Reading a nanobody interface on a MIP18 family-like protein

The target is a MIP18 family-like domain-containing protein from Skermanella. Its site combines helices, loops and a stretch of strand, with both aromatic and acidic side chains.

The target sequence: MTPNTPEAAAWDALTQVIDPETELSIVNMGLVYDIDGTPDGLLVRLTLTHPSCPMGELIVQQAEKALAAISTPACSARIELTFDPPWTPDLITPEGRRQLDRAGD

The starting binder, a nanobody of 119 residues: EVQLVESGGGLVQPGGSLRLSCAASGFAFSGSHMSWVRQAPGKGLEWVATISYNGSNKDYVDSVKGRFTISRDNAKKSLYLQMNSLRAEDTAVYYCARVRPPNREIAYRGQGTLVTVSS

The two are predicted to dock like this:
Amino acid sequence: MTPNTPEAAAWDALTQVIDPETELSIVNMGLVYDIDGTPDGLLVRLTLTHPSCPMGELIVQQAEKALAAISTPACSARIELTFDPPWTPDLITPEGRRQLDRAGD
Amino acid sequence: EVQLVESGGGLVQPGGSLRLSCAASGFAFSGSHMSWVRQAPGKGLEWVATISYNGSNKDYVDSVKGRFTISRDNAKKSLYLQMNSLRAEDTAVYYCARVRPPNREIAYRGQGTLVTVSS
Repeated sequence: MTPNTPEAAAWDALTQVIDPETELSIVNMGLVYDIDGTPDGLLVRLTLTHPSCPMGELIVQQAEKALAAISTPACSARIELTFDPPWTPDLITPEGRRQLDRAGD
Repeated sequence: EVQLVESGGGLVQPGGSLRLSCAASGFAFSGSHMSWVRQAPGKGLEWVATISYNGSNKDYVDSVKGRFTISRDNAKKSLYLQMNSLRAEDTAVYYCARVRPPNREIAYRGQGTLVTVSS
């Protein structure tokens, strides 16, 4: 699917970023809370499973790299890391839950 | 200006079907997760279904699973809810909404379309 908006491109790019502990995309883990367009570009609200997540720095770096790949001078993206509200496992998407079930096989 | 305009509501008998539509404008519809929420008479808002920006993930409240199908057409900036096997308890005003995970806080919604399920 060809993205029609910068927001769609950002969602697509972030789907490529994998949480190494679960092997799920961070989108399917529910770690991307929102992608919002502003006059200056995109604001990506990102979380981690907890603030002390040992893989957190890597995940943020990979997300920044993925977003940089789709950014232009007219529309760049930035990450706001937030833990309010805290992530819970209920935020894992239906596709993420199906993937976890298959991996248990 | 963000606009969400719902349509397709009406009076229907139990067991019947309706298809709700929502026309969106003024925001990046094709980059937004979208939801249907409803409000039954005398009750608060209830989340019904959510669809991801590209349609790859759909989720439903348990009471409508197997009966309702959420879908979208990004080229037409439209959101849909196919409602089958309708029951009296589905009577509500249905709203097209952009919600913010994880709390499903409503960022935008329309004026709603009334669905009445009655003999």

All structures here are computed models, and all binding outcomes are predictions drawn from them, not measurements. Residues are numbered sequentially along each chain, not by an antibody scheme. Each variant is made from the best design so far, called the parent.

The binder's Pro101, in CDR3, only grazes target Tyr33. True or false: the P101G variant binds less tightly than the parent? False; it is predicted to bind far more tightly and becomes the parent. The Gly101 backbone hydrogen-bonds to target Asp34, while binder Arg98 loses its links to target Asp34 and Ile35. Glycine has flexibility and a backbone NH that proline lacks, which probably allows the new bond.

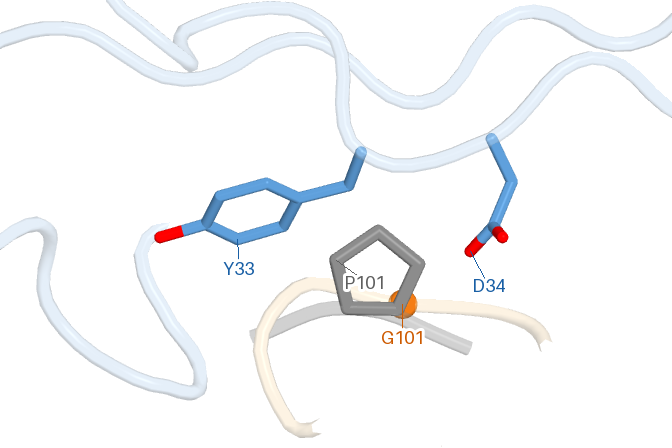
P101G beside target Tyr33 and Asp34, with the old side chain gray, the new one orange and target residues blue. These views use one predicted model apiece and draw its polar contacts as dashes; a bond that most other predictions lack is treated as absent in the text.

Next in CDR3, Pro102 nestles against target Tyr33, Pro85 and Leu91. Suppose someone swaps in P102H: is that an upgrade for binding? No, a large predicted downgrade. The variant has no reliable modelled pose, but a compact nonpolar ring plausibly suits this hydrophobic patch better than a larger, polar one.

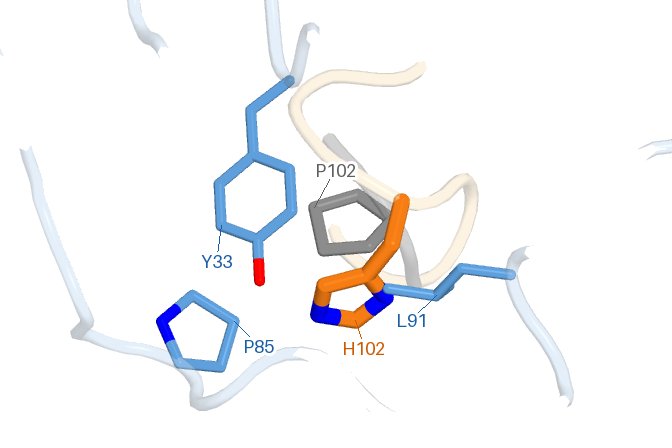
P102H with target Tyr33, Pro85 and Leu91.

Say we engineer G101L into the binder, replacing the glycine that bonds to target Asp34. Gain, loss or no real change? A large predicted loss. Leu101 rests against target Tyr33 and pairs with its backbone, and binder Arg98 regains its salt bridge to Asp34. These additions apparently cannot replace the glycine's backbone bond, so more contacts need not mean a better design.

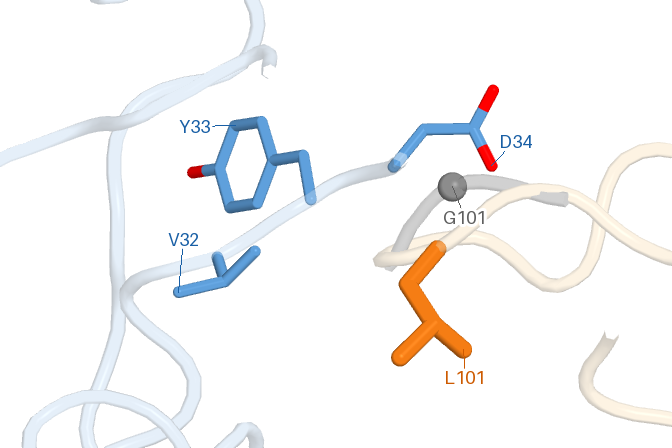
G101L with target Val32, Tyr33 and Asp34.

In CDR1, the Gly31 backbone hydrogen-bonds to target Trp11. In CDR3, Arg100 forms salt bridges with target Asp34 and Asp36, close to the target's Arg45. True or false: G31W/R100H weakens binding? True, and by a wide margin in the prediction. No dependable pose emerges. Tryptophan may crowd the target, and mostly neutral histidine may forfeit the salt bridges, but their effects cannot be separated.

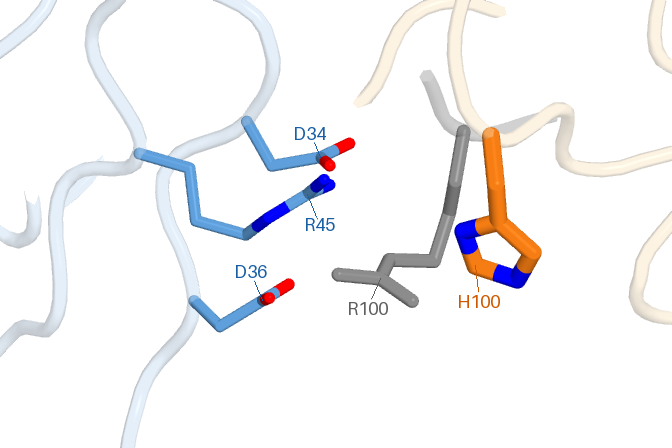
R100H, laid onto the parent's pose, with target Asp34, Asp36 and Arg45.

Suppose the binder's Gly31, with its bond to target Trp11, changes alone through G31E. Is that an upgrade? No, a steep computed downgrade, with the binder's placement left uncertain. There may be no room for a side chain so near the target helix, and target Glu7 could also repel the added charge.

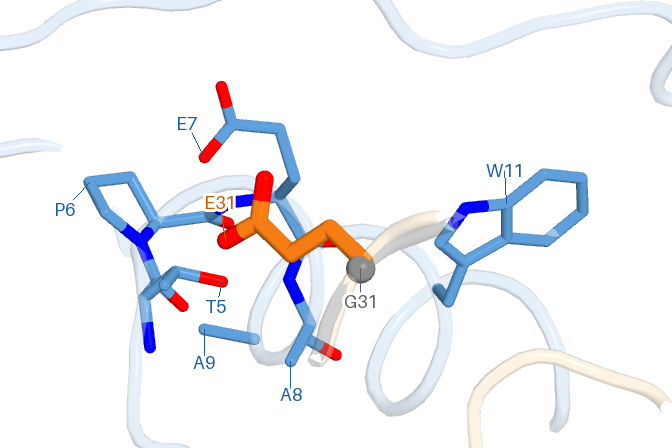
G31E, laid onto the parent's pose, with target Glu7, Ala8 and Trp11.

Ser56 in CDR2 just brushes target Arg98, while binder Arg100 still bridges target Asp34 and Asp36 near Arg45. Say we introduce S56R/R100K: gain, loss or no real change? A predicted gain, and both mutations carry forward. Arg56 forms a salt bridge with target Glu95. Lys100 lies against Asp34 and keeps the Asp36 bridge without the close approach to Arg45, though binder Asn57 loses a hydrogen bond to target Asn28. The benefit could come from the new charge pair, reduced repulsion or both.

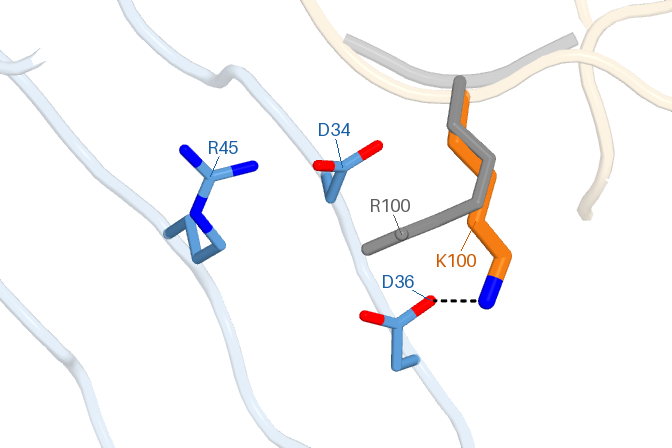
R100K with target Asp34, Asp36 and Arg45.

Binder Gly101 bonds to target Asp34, and Pro102 covers the target patch around Tyr33. True or false: G101P/P102T binds less tightly than the parent? True; predicted binding is far weaker, and no trustworthy pose is found. Proline at 101 has already fared poorly and removes the backbone NH, so threonine's share of the loss is unknown.

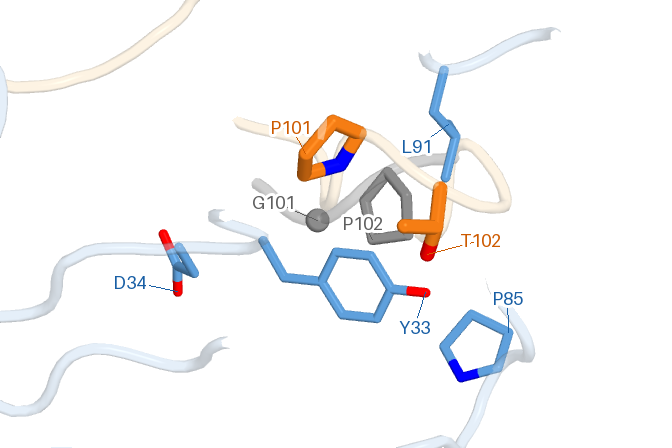
G101P/P102T with target Tyr33, Asp34, Pro85 and Leu91.

Ser30 in CDR1 hydrogen-bonds to target Thr5. Would swapping in S30D be an upgrade? Yes, a predicted upgrade, and this variant becomes the parent. Asp30 keeps that bond, adds bonds to the backbone of target Asn4 and Thr5, and sits against Thr5 and Ala8, while binder Tyr53 leaves Ala8. A carboxylate readily accepts hydrogen bonds from backbone NH groups, which likely suits this loop.

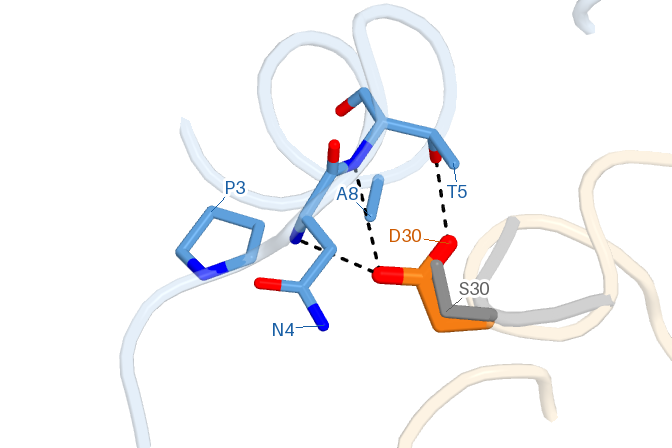
S30D with target Pro3, Asn4, Thr5 and Ala8.

Say we build in G31N, placing a neutral side chain where the binder's backbone meets target Trp11. Gain, loss or no real change? A large computed loss, with no settled pose. Since neutral and acidic replacements both fare badly, limited space or a backbone shape that favors glycine seems a better explanation than charge.

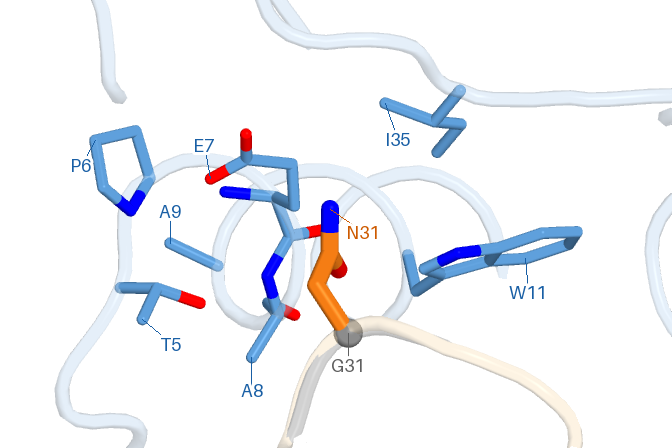
G31N, laid onto the parent's pose, with target Glu7, Ala8, Trp11 and Ile35.

Tyr53 in CDR2 leans on target Trp11 and Asp12 and hydrogen-bonds to the latter; binder Gly31 also engages Trp11. True or false: G31H/Y53L loosens binding? True, greatly so in the prediction. The pose is too uncertain to read. Losing glycine could be enough, so this says little about leucine at 53.

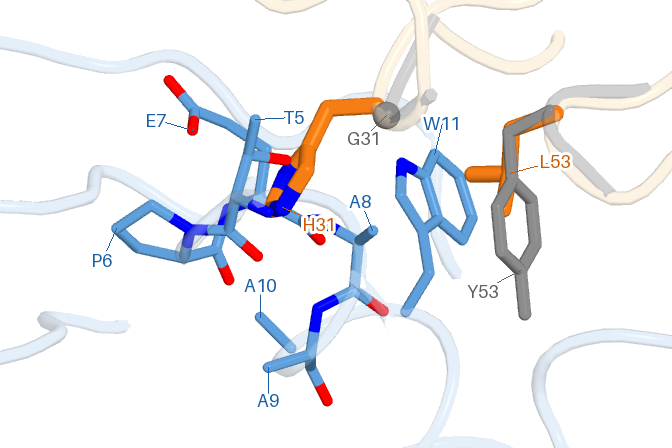
G31H/Y53L, laid onto the parent's pose, with target Thr5 through Trp11.

Binder Asp30 holds the target loop at Asn4 and Thr5. Suppose D30K reverses its charge: is that an upgrade? No, a large predicted downgrade. Lys30 instead touches target Thr2 and bonds to the Pro3 backbone. Its charged amine cannot accept hydrogen bonds, which probably costs it the aspartate's hold on the loop.

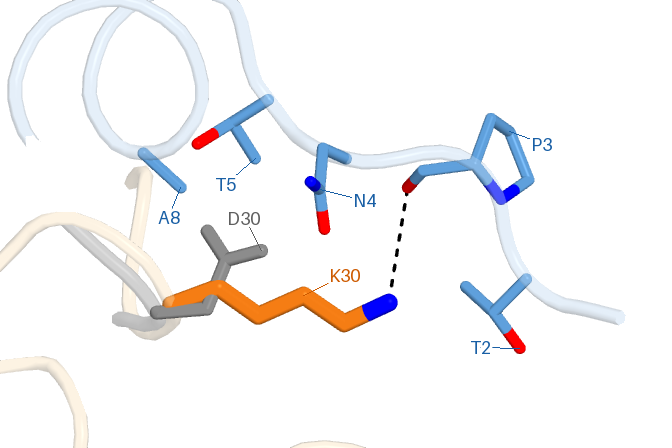
D30K with target Thr2 through Thr5 and Ala8.

Say we make Y53D, replacing the binder ring that lies on target Trp11 and Asp12. Gain, loss or no real change? A heavy predicted loss, without a credible pose. Aspartate offers little surface to Trp11 and would put a negative charge near Asp12, and either could hurt.

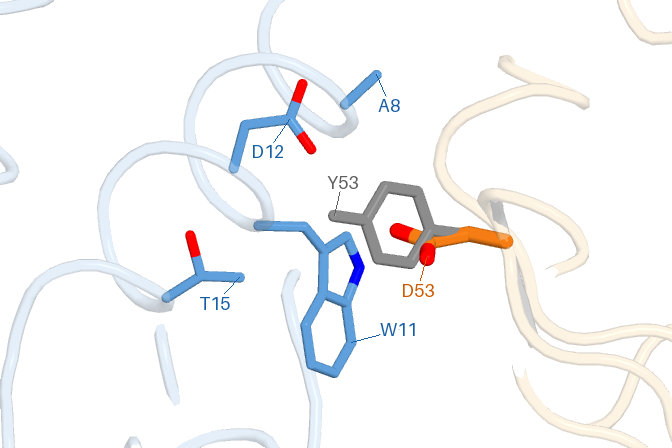
Y53D, laid onto the parent's pose, with target Ala8, Trp11, Asp12 and Thr15.

Binder Tyr53 bonds to target Asp12, and Pro102 meets target Tyr33, Pro85 and Leu91. True or false: Y53F/P102W binds less tightly than the parent? True, it is predicted to bind less tightly. Phe53 contacts target Ala8, Trp11 and Asp12 but lacks the hydrogen bond, and Trp102 shifts to target Leu91, Thr93 and Pro94. Binder Gly101 trades Asp34 for the Tyr33 backbone, Lys100 loses target Asp36, and binder Arg98 returns to target Asp34 and Ile35. The missing hydroxyl, the rearranged CDR3 or both may be responsible.

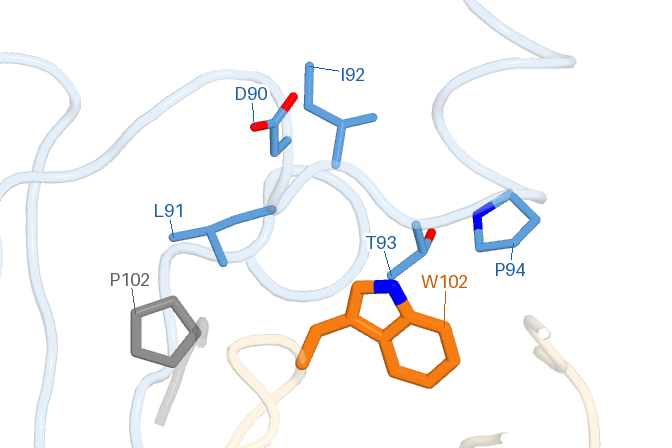
P102W, with the parent laid onto the variant's pose, beside target Leu91, Thr93 and Pro94.

Asn103 in CDR3 hardly reaches target Pro85. Would N103L be an upgrade? No, the prediction is more of a wash, and the parent stays. Leu103 makes no consistent target contact, suggesting that this position lies at the fringe of the interface.

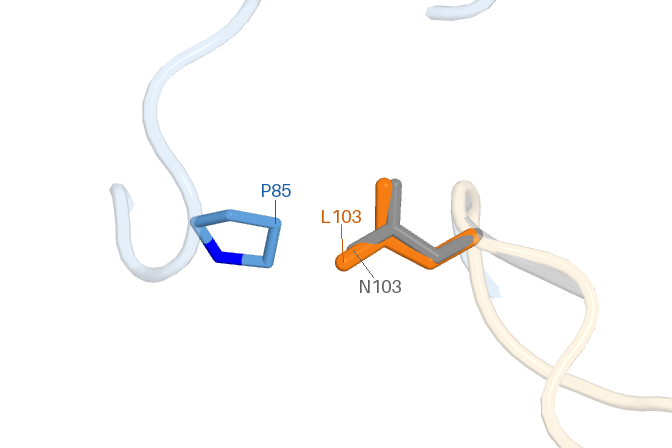
N103L with target Pro85.

Asn57 in CDR2 fits against target Thr93 and Pro94 and bonds to the Glu95 backbone. Say we engineer in N57L: gain, loss or no real change? A large predicted loss. Leu57 keeps only the Thr93 contact, and binder Arg56 loses its Glu95 salt bridge, although Tyr53 regains target Ala8. The asparagine's amide may help position this part of CDR2.

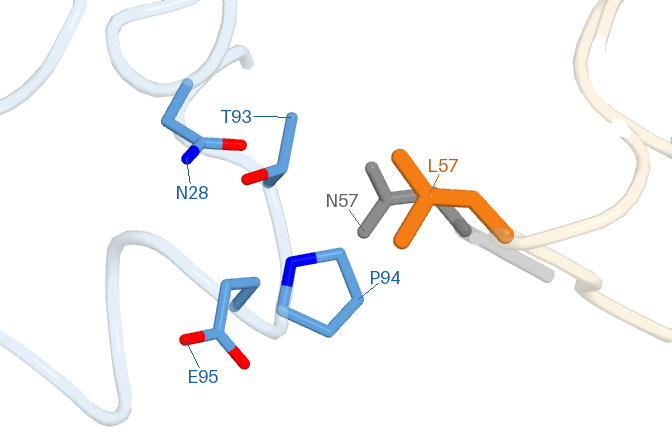
N57L with target Asn28, Thr93, Pro94 and Glu95.

Binder Asp30 grips target Asn4 and Thr5, while Pro102 spans target Tyr33, Pro85 and Leu91. Suppose D30S/P102A trims both: is that an upgrade? No, a large computed downgrade. Ser30 keeps only a hydrogen bond to Thr5, and Ala102 misses Pro85. Binder Tyr53 gains contacts with target Ala8 and the Asp12 backbone. Serine has already ranked below aspartate, but alanine's own cost is not isolated.

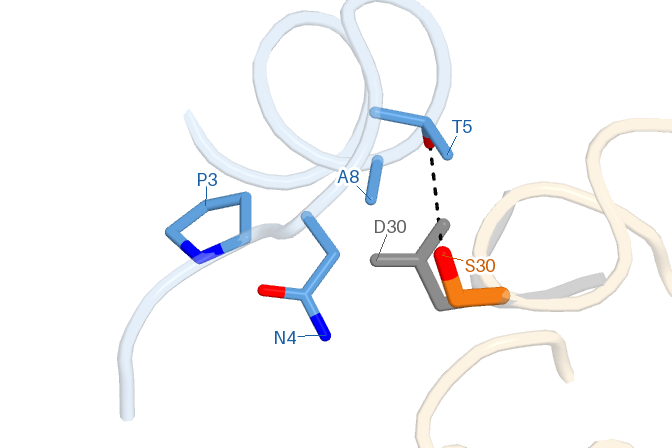
D30S with target Pro3, Asn4, Thr5 and Ala8.

Lys58 in CDR2 only skims target Pro94. Say we put in K58S: gain, loss or no real change? No real change is predicted, so the parent is kept. Ser58 makes equally faint contact, and neither side chain seems to contribute much.

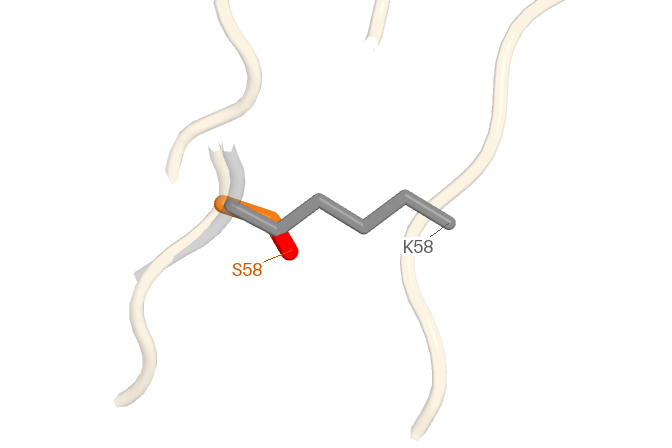
K58S, with no target residue near enough to draw.

Ala28 in CDR1 rests on target Thr5 and Glu7, and binder Gly101 bonds to target Asp34. True or false: A28S/G101R binds less tightly than the parent? True, modelled binding is weaker. Ser28 adds a hydrogen bond to Thr5, while binder Asp30 loses its bond to that residue's backbone. Arg101 engages target Tyr33 and the Leu91 backbone, and binder Arg98 picks up target Asp34, Ile35 and Asp36. As with leucine, the backbone bond from 101 to Asp34 disappears, a plausible cause, though neither mutation is tested alone.

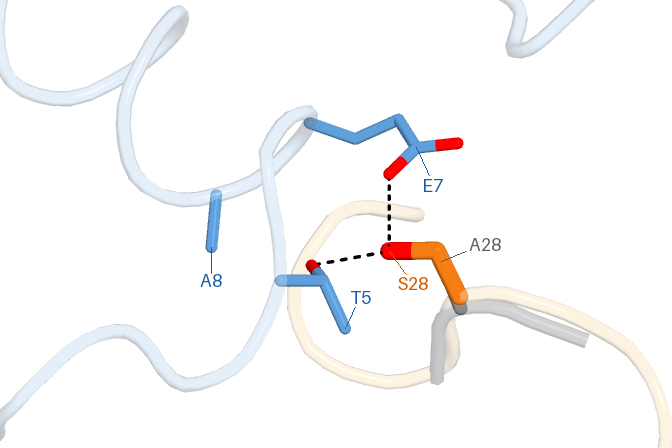
A28S with target Thr5, Glu7 and Ala8.

The best design overall carries S30D/S56R/R100K/P101G. It is predicted to bind far better than the start, and its interface is modelled with confidence.

Its sequence: EVQLVESGGGLVQPGGSLRLSCAASGFAFDGSHMSWVRQAPGKGLEWVATISYNGRNKDYVDSVKGRFTISRDNAKKSLYLQMNSLRAEDTAVYYCARVKGPNREIAYRGQGTLVTVSS

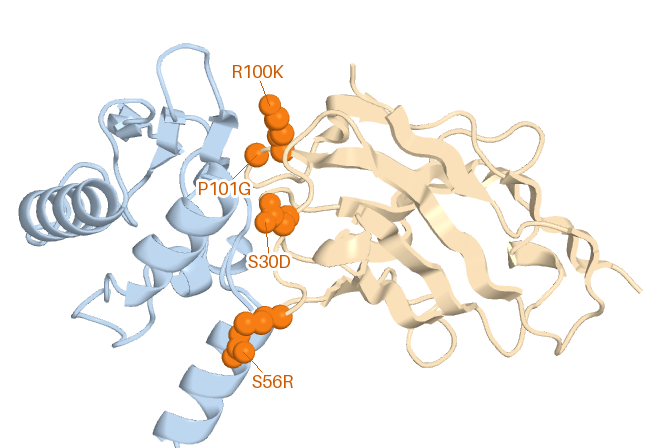
The final complex, with the target pale blue, the binder pale orange and side chains that differ from the start as orange spheres.

Against this target, the predictions favor a CDR1 with a hydrogen-bond-accepting aspartate at 30 for the target's Asn4 and Thr5, and glycine at 31 beside target Trp11. Binder Ala28 and His33 add packing, though neither is tested alone. In CDR2, they favor tyrosine at 53 for target Trp11 and Asp12, and asparagine at 57 for the target's Glu95 backbone. In CDR3, they favor glycine at 101 for target Asp34 and compact proline at 102 for target Tyr33, Pro85 and Leu91. Binder Arg56 and Lys100, favored as a pair, set positive charges opposite target Glu95 and Asp36.

Binder positions 58 and 103 tolerate the mutations tried. The predictions argue against adding a side chain at 31 or 101, a large ring at 102, lysine at 30, aspartate at 53 or leucine at 57.